# Designing a minibinder against RGS-2

Target, regulator of G-protein signaling rgs-2 from Caenorhabditis elegans: MRLLTCDCTFMGQKHSGSVSVEKKNQENDGPPTYEIVFGWSQSFENLMKHRAGQKYFAEFLKGEYSDENILFWQACEELKREKNAEKIEEKARIIYEDFISILSPKEVSLDSRVREIVNTNMGRPSASTFDEAQNQIYTLMQRDSYPRFLASNIYKTVMGTFGIKEEAV

Starting binder, 89 residues: MSFREELRELEEEVKDYSGFNPEMHENYLRFVEVLEEEGVLEEDLQRLLYEAIKKSPKAGKKAMKELKEDLKEYLEEKRRRGRGRLKRR

Here is the predicted structure of the unmutated complex.
Amino acid sequence: MRLLTCDCTFMGQKHSGSVSVEKKNQENDGPPTYEIVFGWSQSFENLMKHRAGQKYFAEFLKGEYSDENILFWQACEELKREKNAEKIEEKARIIYEDFISILSPKEVSLDSRVREIVNTNMGRPSASTFDEAQNQIYTLMQRDSYPRFLASNIYKTVMGTFGIKEEAV
Amino acid sequence: MSFREELRELEEEVKDYSGFNPEMHENYLRFVEVLEEEGVLEEDLQRLLYEAIKKSPKAGKKAMKELKEDLKEYLEEKRRRGRGRLKRR
Repeated sequence: MRLLTCDCTFMGQKHSGSVSVEKKNQENDGPPTYEIVFGWSQSFENLMKHRAGQKYFAEFLKGEYSDENILFWQACEELKREKNAEKIEEKARIIYEDFISILSPKEVSLDSRVREIVNTNMGRPSASTFDEAQNQIYTLMQRDSYPRFLASNIYKTVMGTFGIKEEAV
Repeated sequence: MSFREELRELEEEVKDYSGFNPEMHENYLRFVEVLEEEGVLEEDLQRLLYEAIKKSPKAGKKAMKELKEDLKEYLEEKRRRGRGRLKRR
């Protein structure tokens, strides 16, 4: 059953940072515990702050043909952490082509006002180019997809794997 | 008959299907409009759109995503042929 966990996303080239950073990242970046998985049902924020939570939620969204929403959200988070202006502009162009372009198979659903804000921001891309769109997509996932995820076989299986103590000791 | 007339007749056919979704159908029509504005709506692409719209009441959201994936491959293939075949006449 461990083969179905999202451990492969944590196997990247993770660097050892400062001790204070590692302590916070350990809770959100480590394998999910019973308390962590149960916490995903308490709020969408709890689900989305944990890497395993994002992975299982993305699996659910893929089955509903809407995983572009979480992929877009994640790409926007990566853009916010970028500090090199040239790389910011390059990443913003890629995000636009992959998720904003109406011809893209990964287009996210934005209302016209938010789409116009993004189009305007593309004149001078920045780390915040997609903030309004990202917030709209986050809210959409929270209101629409998240309740269905909690009722899904994916979440029930994860709860059965991690929500039941492995031992009675 | 023009493609727009074909789409109007197709709408009359598919709106009687049990899976018909008016909002999804409007999204297809807007997609056609964008492709017309981009100048890429040639006959073989019109055929792809027609078939996607026709199957959409049964396939739902999956049909639109598959159409966009097929379109992306079509446009990439057309660009490769154009670039590789610009030297051909």

The site comprises a target loop running from Ile102 to Asp111 and a neighbouring patch around target Tyr65. Binder helix 2 rests against target Ile102 and Leu103, while helix 4 spans target Tyr65 and Pro105. All structures and binding changes here come from computer prediction, not from experiment.

Each mutant is made from the best design so far, called the parent, and compared with it. Mutations carry forward only when a mutant becomes the parent.

## Helix 4 and the target's Tyr65 patch

K65F replaces a binder lysine that lies against target Tyr65 and forms salt bridges with target Asp67 and Glu68. The mutation is predicted to strengthen binding greatly, and the mutant becomes the parent. Phe65 contacts target Tyr65, Pro105 and Lys106, and the binder shifts, bringing its Asn21 to target Leu140 and its Glu23 to target Ser109 and Asp111. The gain may owe as much to this repositioning as to the ring's own packing.

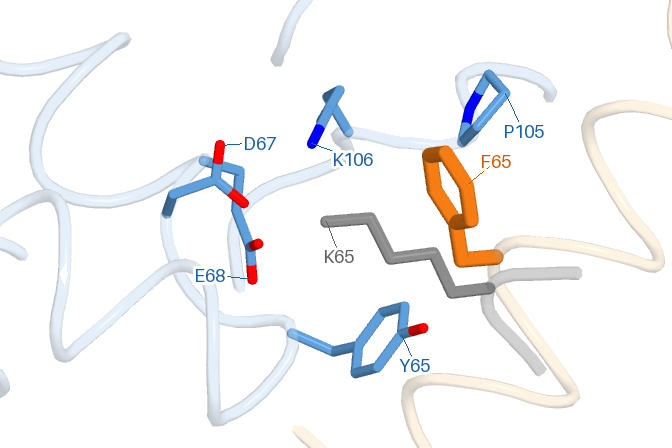
K65F beside target Tyr65, Glu68 and Pro105, with the old side chain gray, the new one orange and target residues blue. Only one of the repeated predictions is pictured each time, with dashes for its possible hydrogen bonds; only those that persist from model to model count as bonds in the text.

E23N/N27D/K62W changes binder Glu23, which touches target Ser109 through Asp111; Asn27, which hydrogen-bonds to the target Val108 backbone; and Lys62, which rests on target Tyr65. This mutant is predicted to bind worse. Positions 23 and 62 keep their partners. Asp27 trades the backbone bond for bonds to target Ser109 and Arg115, but sits near target Glu107. The lost bond and the meeting of two acids may contribute.

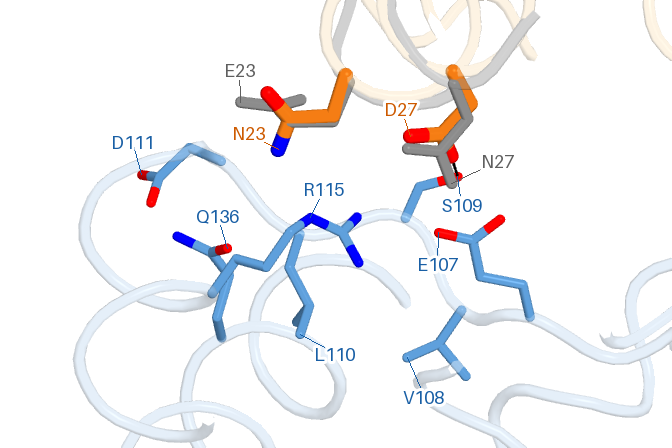
N27D and E23N with target Glu107 through Asp111 and Arg115.

K62M/E69S/E76R alters binder residues that touch target Tyr65, Pro105 and, faintly, Leu103, respectively. The result is a far poorer predicted binder. It has no reliably modelled position on the target, so contacts cannot explain the loss.

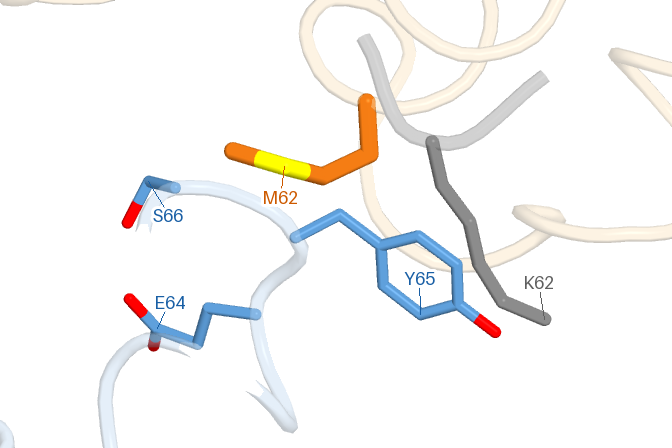
K62M near target Glu64, Tyr65 and Ser66, with the old binder overlaid on the new pose.

E23N/K61R/R83T removes the binder acid near target Asp111 and an arginine with no lasting contact. It also replaces binder Lys61, which touches target Tyr65 and Ser66 and pairs with target Glu68. The mutant is predicted to bind better and becomes the parent. Arg61 gives up the salt bridge but hydrogen-bonds to the backbone of target Glu64 as well as Tyr65, and Asn23 keeps its packing without the charge repulsion. Either could explain the gain.

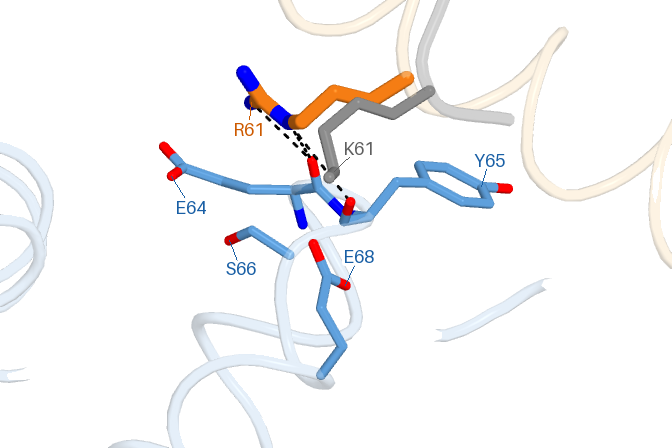
K61R with target Glu64, Tyr65, Ser66 and Glu68.

## Around the target's Ile102 and Pro105

In G19N/F31V/E69M/R79I, binder Glu69 starts against target Pro105. The other contacts are faint: binder Gly19 with target Asp144 and Arg148, Phe31 with target Ile102 and Leu103, and Arg79 with target Leu103. The set is predicted to weaken binding. Asn19, Val31 and Met69 meet target Arg148, Ile102 and Pro105, respectively, while binder Asn27 moves its hydrogen bond from the target Val108 backbone to Glu107. That exchange may matter, but no single mutation can be blamed.

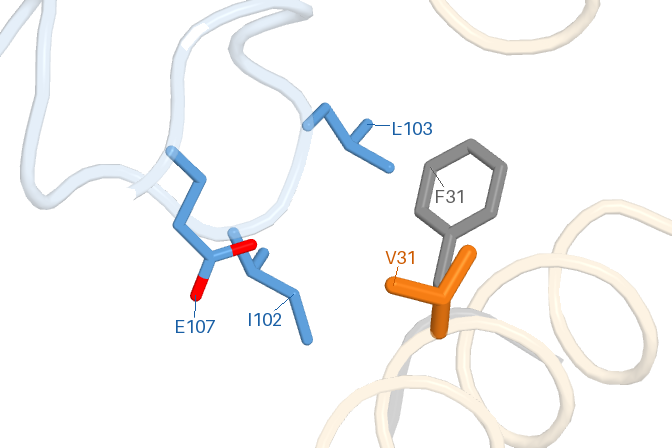
F31V with target Ile102, Leu103 and Glu107.

M24A/F65K/K72V changes binder Met24, which grazes target Ser109; Phe65, set against target Tyr65, Pro105 and Lys106; and Lys72, which has no stable partner. Together they are predicted to be harmless. Lys65 touches target Tyr65 and Pro105, pairs with target Glu68 and bonds to the Pro105 backbone. In this setting, polar bonds apparently can substitute for the ring.

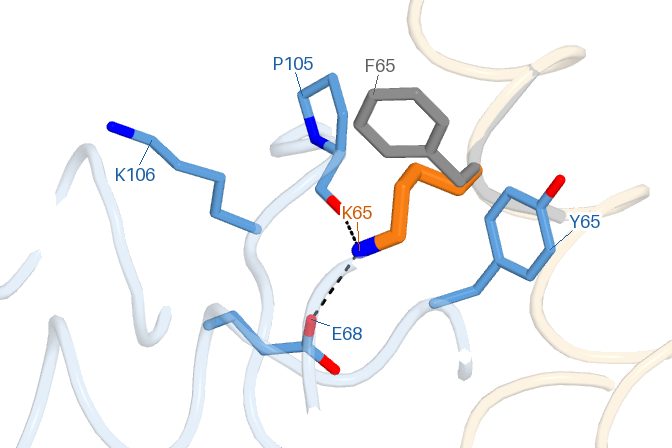
F65K with target Tyr65, Glu68, Pro105 and Lys106.

N23A/F65K/K72I/L86R again replaces binder Phe65 and Lys72, along with Asn23, on target Ser109 through Asp111, and Leu86, on target Leu103. Predicted binding is about unchanged. Ala23 keeps only target Ser109 and Arg86 disengages, while Lys65 makes the same polar bonds and Ile72 reaches target Pro105. New hydrogen bonds from binder Ser18 and Gly19 to target Arg148 and Asp144 may help offset the losses.

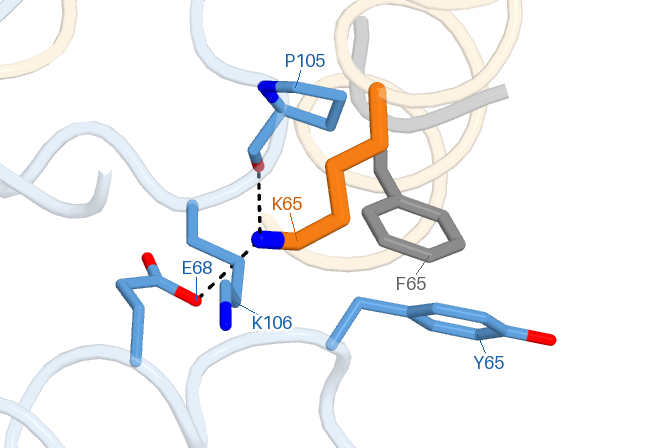
F65K among target Tyr65, Glu68 and Pro105.

M24A/F65K/E69V repeats the changes to binder Met24 and Phe65 and replaces Glu69, which rests on target Pro105. This mutant is predicted to bind far worse. Val69 still touches that proline, but Lys65 no longer nestles against it, and binder Lys58 and Arg61 lose contacts at target Glu64 and Tyr65. Comparison with M24A/F65K/K72V points to adding E69V or omitting K72V, though the contacts hardly explain so large a drop.

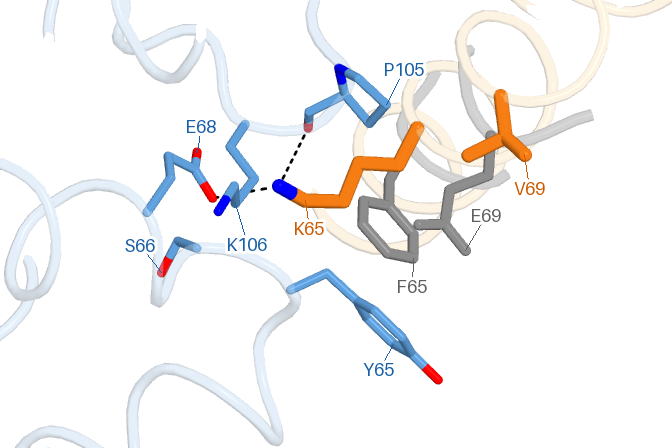
F65K and E69V with target Tyr65, Glu68 and Pro105.

R30L/F65M/R79N/L86Y removes binder Arg30, which lies against target Ile102 and Arg115 and pairs with target Glu107. It also replaces the Phe65 ring and two binder residues near target Leu103. The combination is predicted to be harmless. Leu30 only brushes target Ile102, Met65 keeps only target Tyr65, and Asn79 and Tyr86 make no lasting contact. A new hydrogen bond from binder Asn27 to target Glu107 may partly compensate.

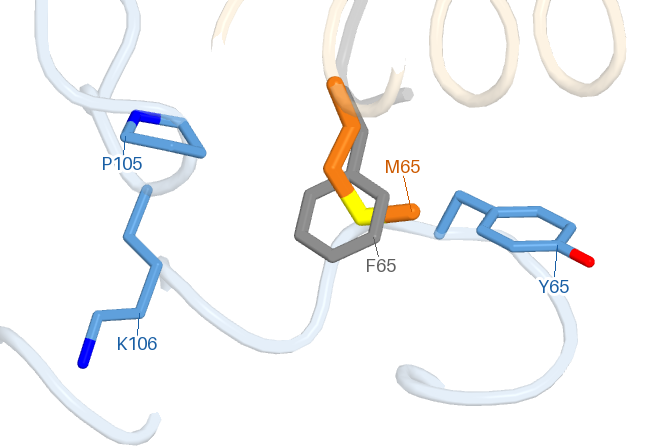
F65M with target Tyr65, Pro105 and Lys106.

## The target's Ser109 segment and the helix 4 contacts

N23R/N27L/F65W/K72V changes binder Asn23, on target Ser109 through Asp111, and Asn27, bonded to target Val108 and Arg115, plus Phe65 on the Tyr65 patch and the unengaged Lys72. The set is predicted to be very harmful. No dependable complex emerges, so the cause is uncertain, although a leucine side chain cannot supply the hydrogen bonds of Asn27.

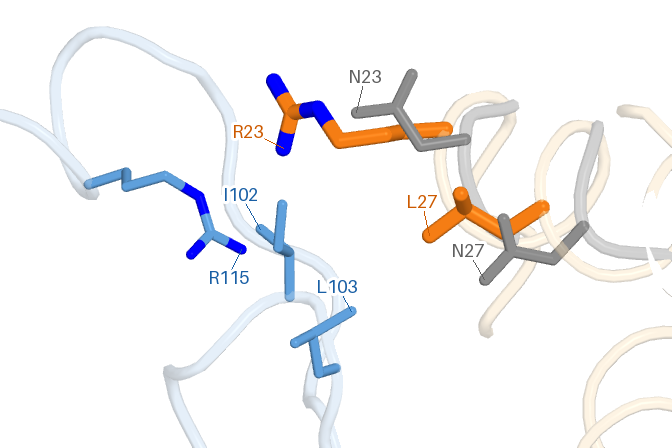
N23R and N27L with target Ile102, Leu103 and Arg115, the old binder overlaid on the new pose.

N21W/K62W/F65W/K68T puts tryptophans at binder Asn21, which grazes target Ser109 and Leu140, and at two positions touching target Tyr65. It also removes binder Lys68, which bonds to the target Ile102 and Ser104 backbones and pairs with target Glu107. This is predicted to weaken binding greatly. The binder's placement becomes uncertain; added bulk and threonine's short reach are both plausible causes.

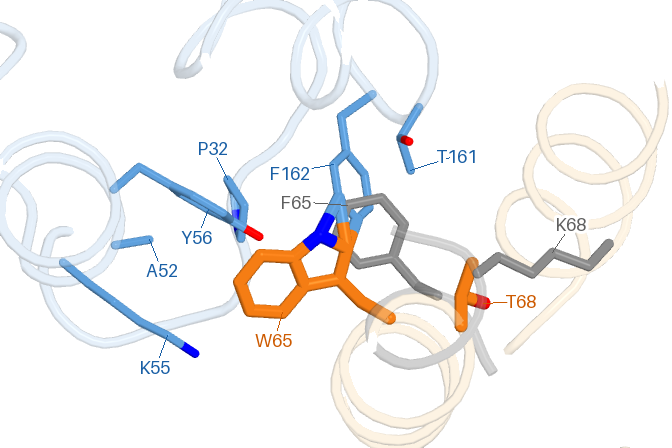
F65W and K68T with target Lys55, Tyr56 and Phe162, the old binder overlaid on the new pose.

N21H/N23K/R61F changes two binder asparagines near target Ser109, and Arg61, which holds the backbone of target Glu64 and Tyr65. The mutant is a far poorer predicted binder, with no trustworthy arrangement to inspect. Phenylalanine cannot donate arginine's hydrogen bonds, and a long cation at position 23 may fit badly, but neither effect is isolated.

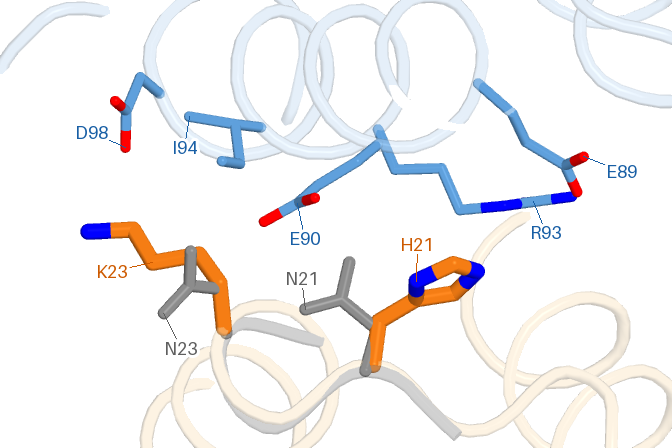
N23K and N21H with target Glu89, Glu90 and Arg93, the old binder overlaid on the new pose.

## The rim: target Leu103, Leu140 and Arg148

N21D/L48E/I53L/K72V alters binder Asn21, in faint contact with target Ser109 and Leu140, and three residues without stable target partners. The mutant is predicted to bind about as well as the parent. Asp21 hydrogen-bonds to target Ser109 and settles against Leu140, but binder Arg61 and Lys68 each give up a contact, perhaps cancelling the benefit.

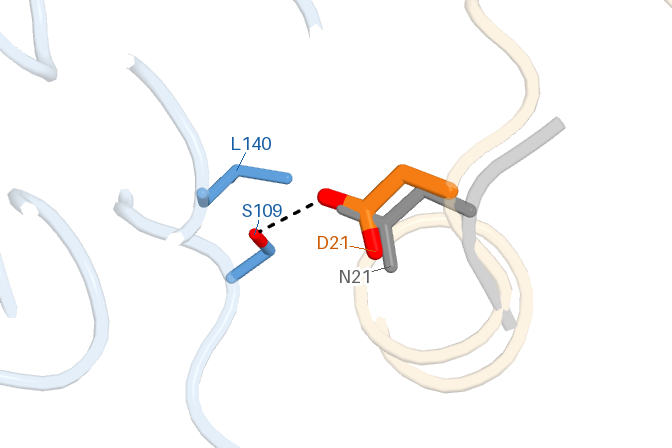
N21D with target Ser109 and Leu140.

Y17K/S18P/L86R changes three binder loop residues, of which only Leu86 steadily touches the target, at Leu103. The mutations are predicted to be harmless. None of the new side chains engages the target, which suggests that the Leu86 contact is dispensable.

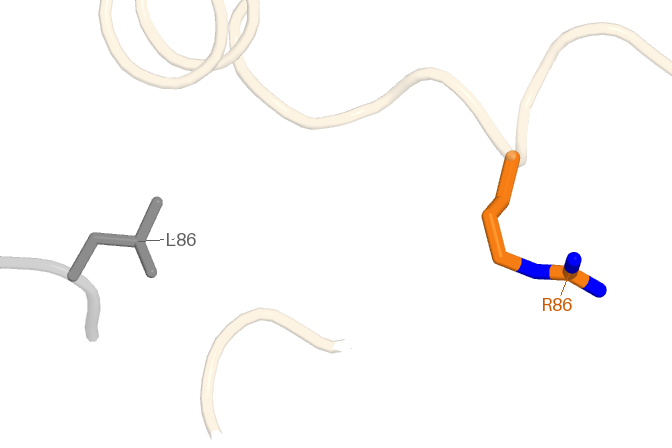
L86R, with the old binder overlaid on the new pose and no target residue near enough to draw.

S18E/F65K/L71F/K72V replaces binder Phe65, on target Tyr65, Pro105 and Lys106, and three residues lacking lasting contacts. The mutant is predicted to bind slightly better and becomes the parent. Glu18 reaches target Arg148, Phe71 lies against target Leu103, and Lys65 bonds to target Glu68 and the Pro105 backbone. Since F65K/K72V was neutral alongside M24A, the added rim contacts may account for the small gain.

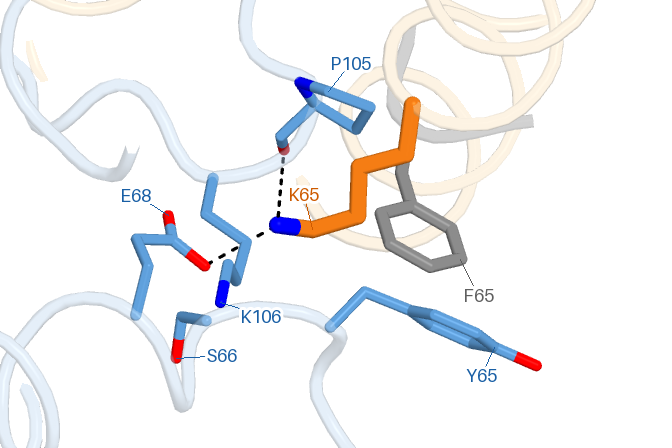
F65K with target Tyr65, Ser66, Glu68 and Pro105.

E18P/M24S/E69I changes binder residues touching target Arg148, Ser109 (lightly) and Pro105, respectively. Predicted binding stays about level, and the parent is kept. Ser24 hydrogen-bonds to target Ser109 and Ile69 stays on target Pro105, while Pro18 only skims target Arg148. Gains and losses may balance, and binder position 69 evidently can accept a branched hydrophobic residue here.

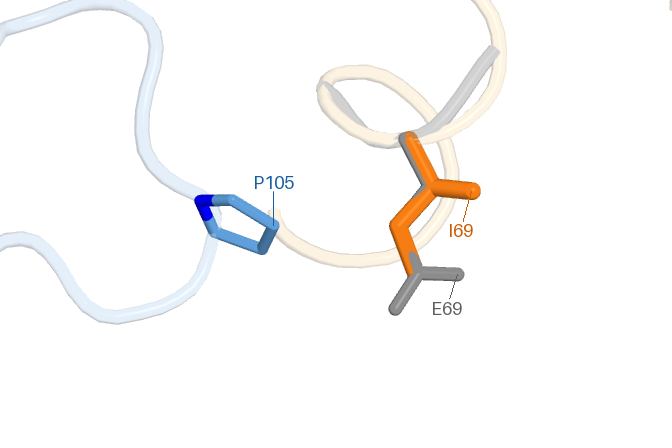
E69I with target Pro105.

## The whole interface

The best design overall: MSFREELRELEEEVKDYEGFNPNMHENYLRFVEVLEEEGVLEEDLQRLLYEAIKKSPKAGRKAMKELKEDFVEYLEEKRRRGTGRLKRR

It differs from the start by S18E/E23N/K61R/L71F/K72V/R83T, with position 65 back to lysine. It is predicted to bind far better than the start, through a confidently modelled interface.

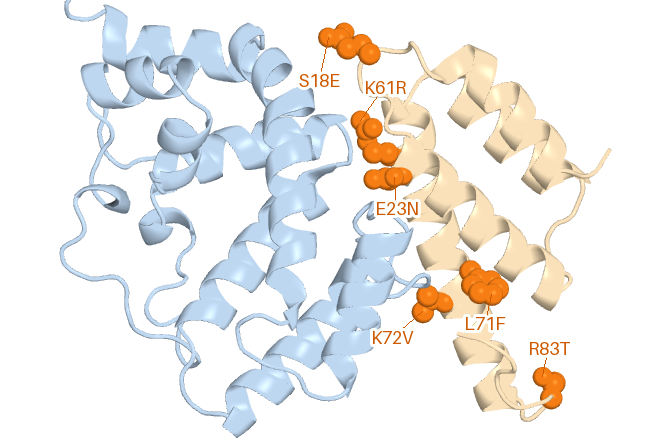
The final complex, with the target pale blue, the binder pale orange and side chains that differ from the start as orange spheres.

The predictions favor long, basic side chains on binder helix 4 that both pack and bond to the target backbone. Binder Lys58, Arg61 and Lys62 surround target Tyr65, and binder Lys68 holds the target loop from Ile102 to Glu107. Binder position 65 also contacts target Tyr65: phenylalanine is strongly favored in the starting design, but lysine and methionine serve in later ones.

On binder helix 2, the predictions favor a modest, neutral residue at 23 and a hydrogen-bonding asparagine at 27. At the rim, binder Phe71 against target Leu103 may add a little, while positions 24, 72 and 86 look tolerant.

The changes to avoid in the binder are long cations at 23, tryptophan at 65, phenylalanine at 61, and replacement of Asn27, Lys62 or Lys68. Replacing binder Glu69 is risky, although isoleucine is tolerated once. Each of these warnings is an inference from mutants that carry several mutations together.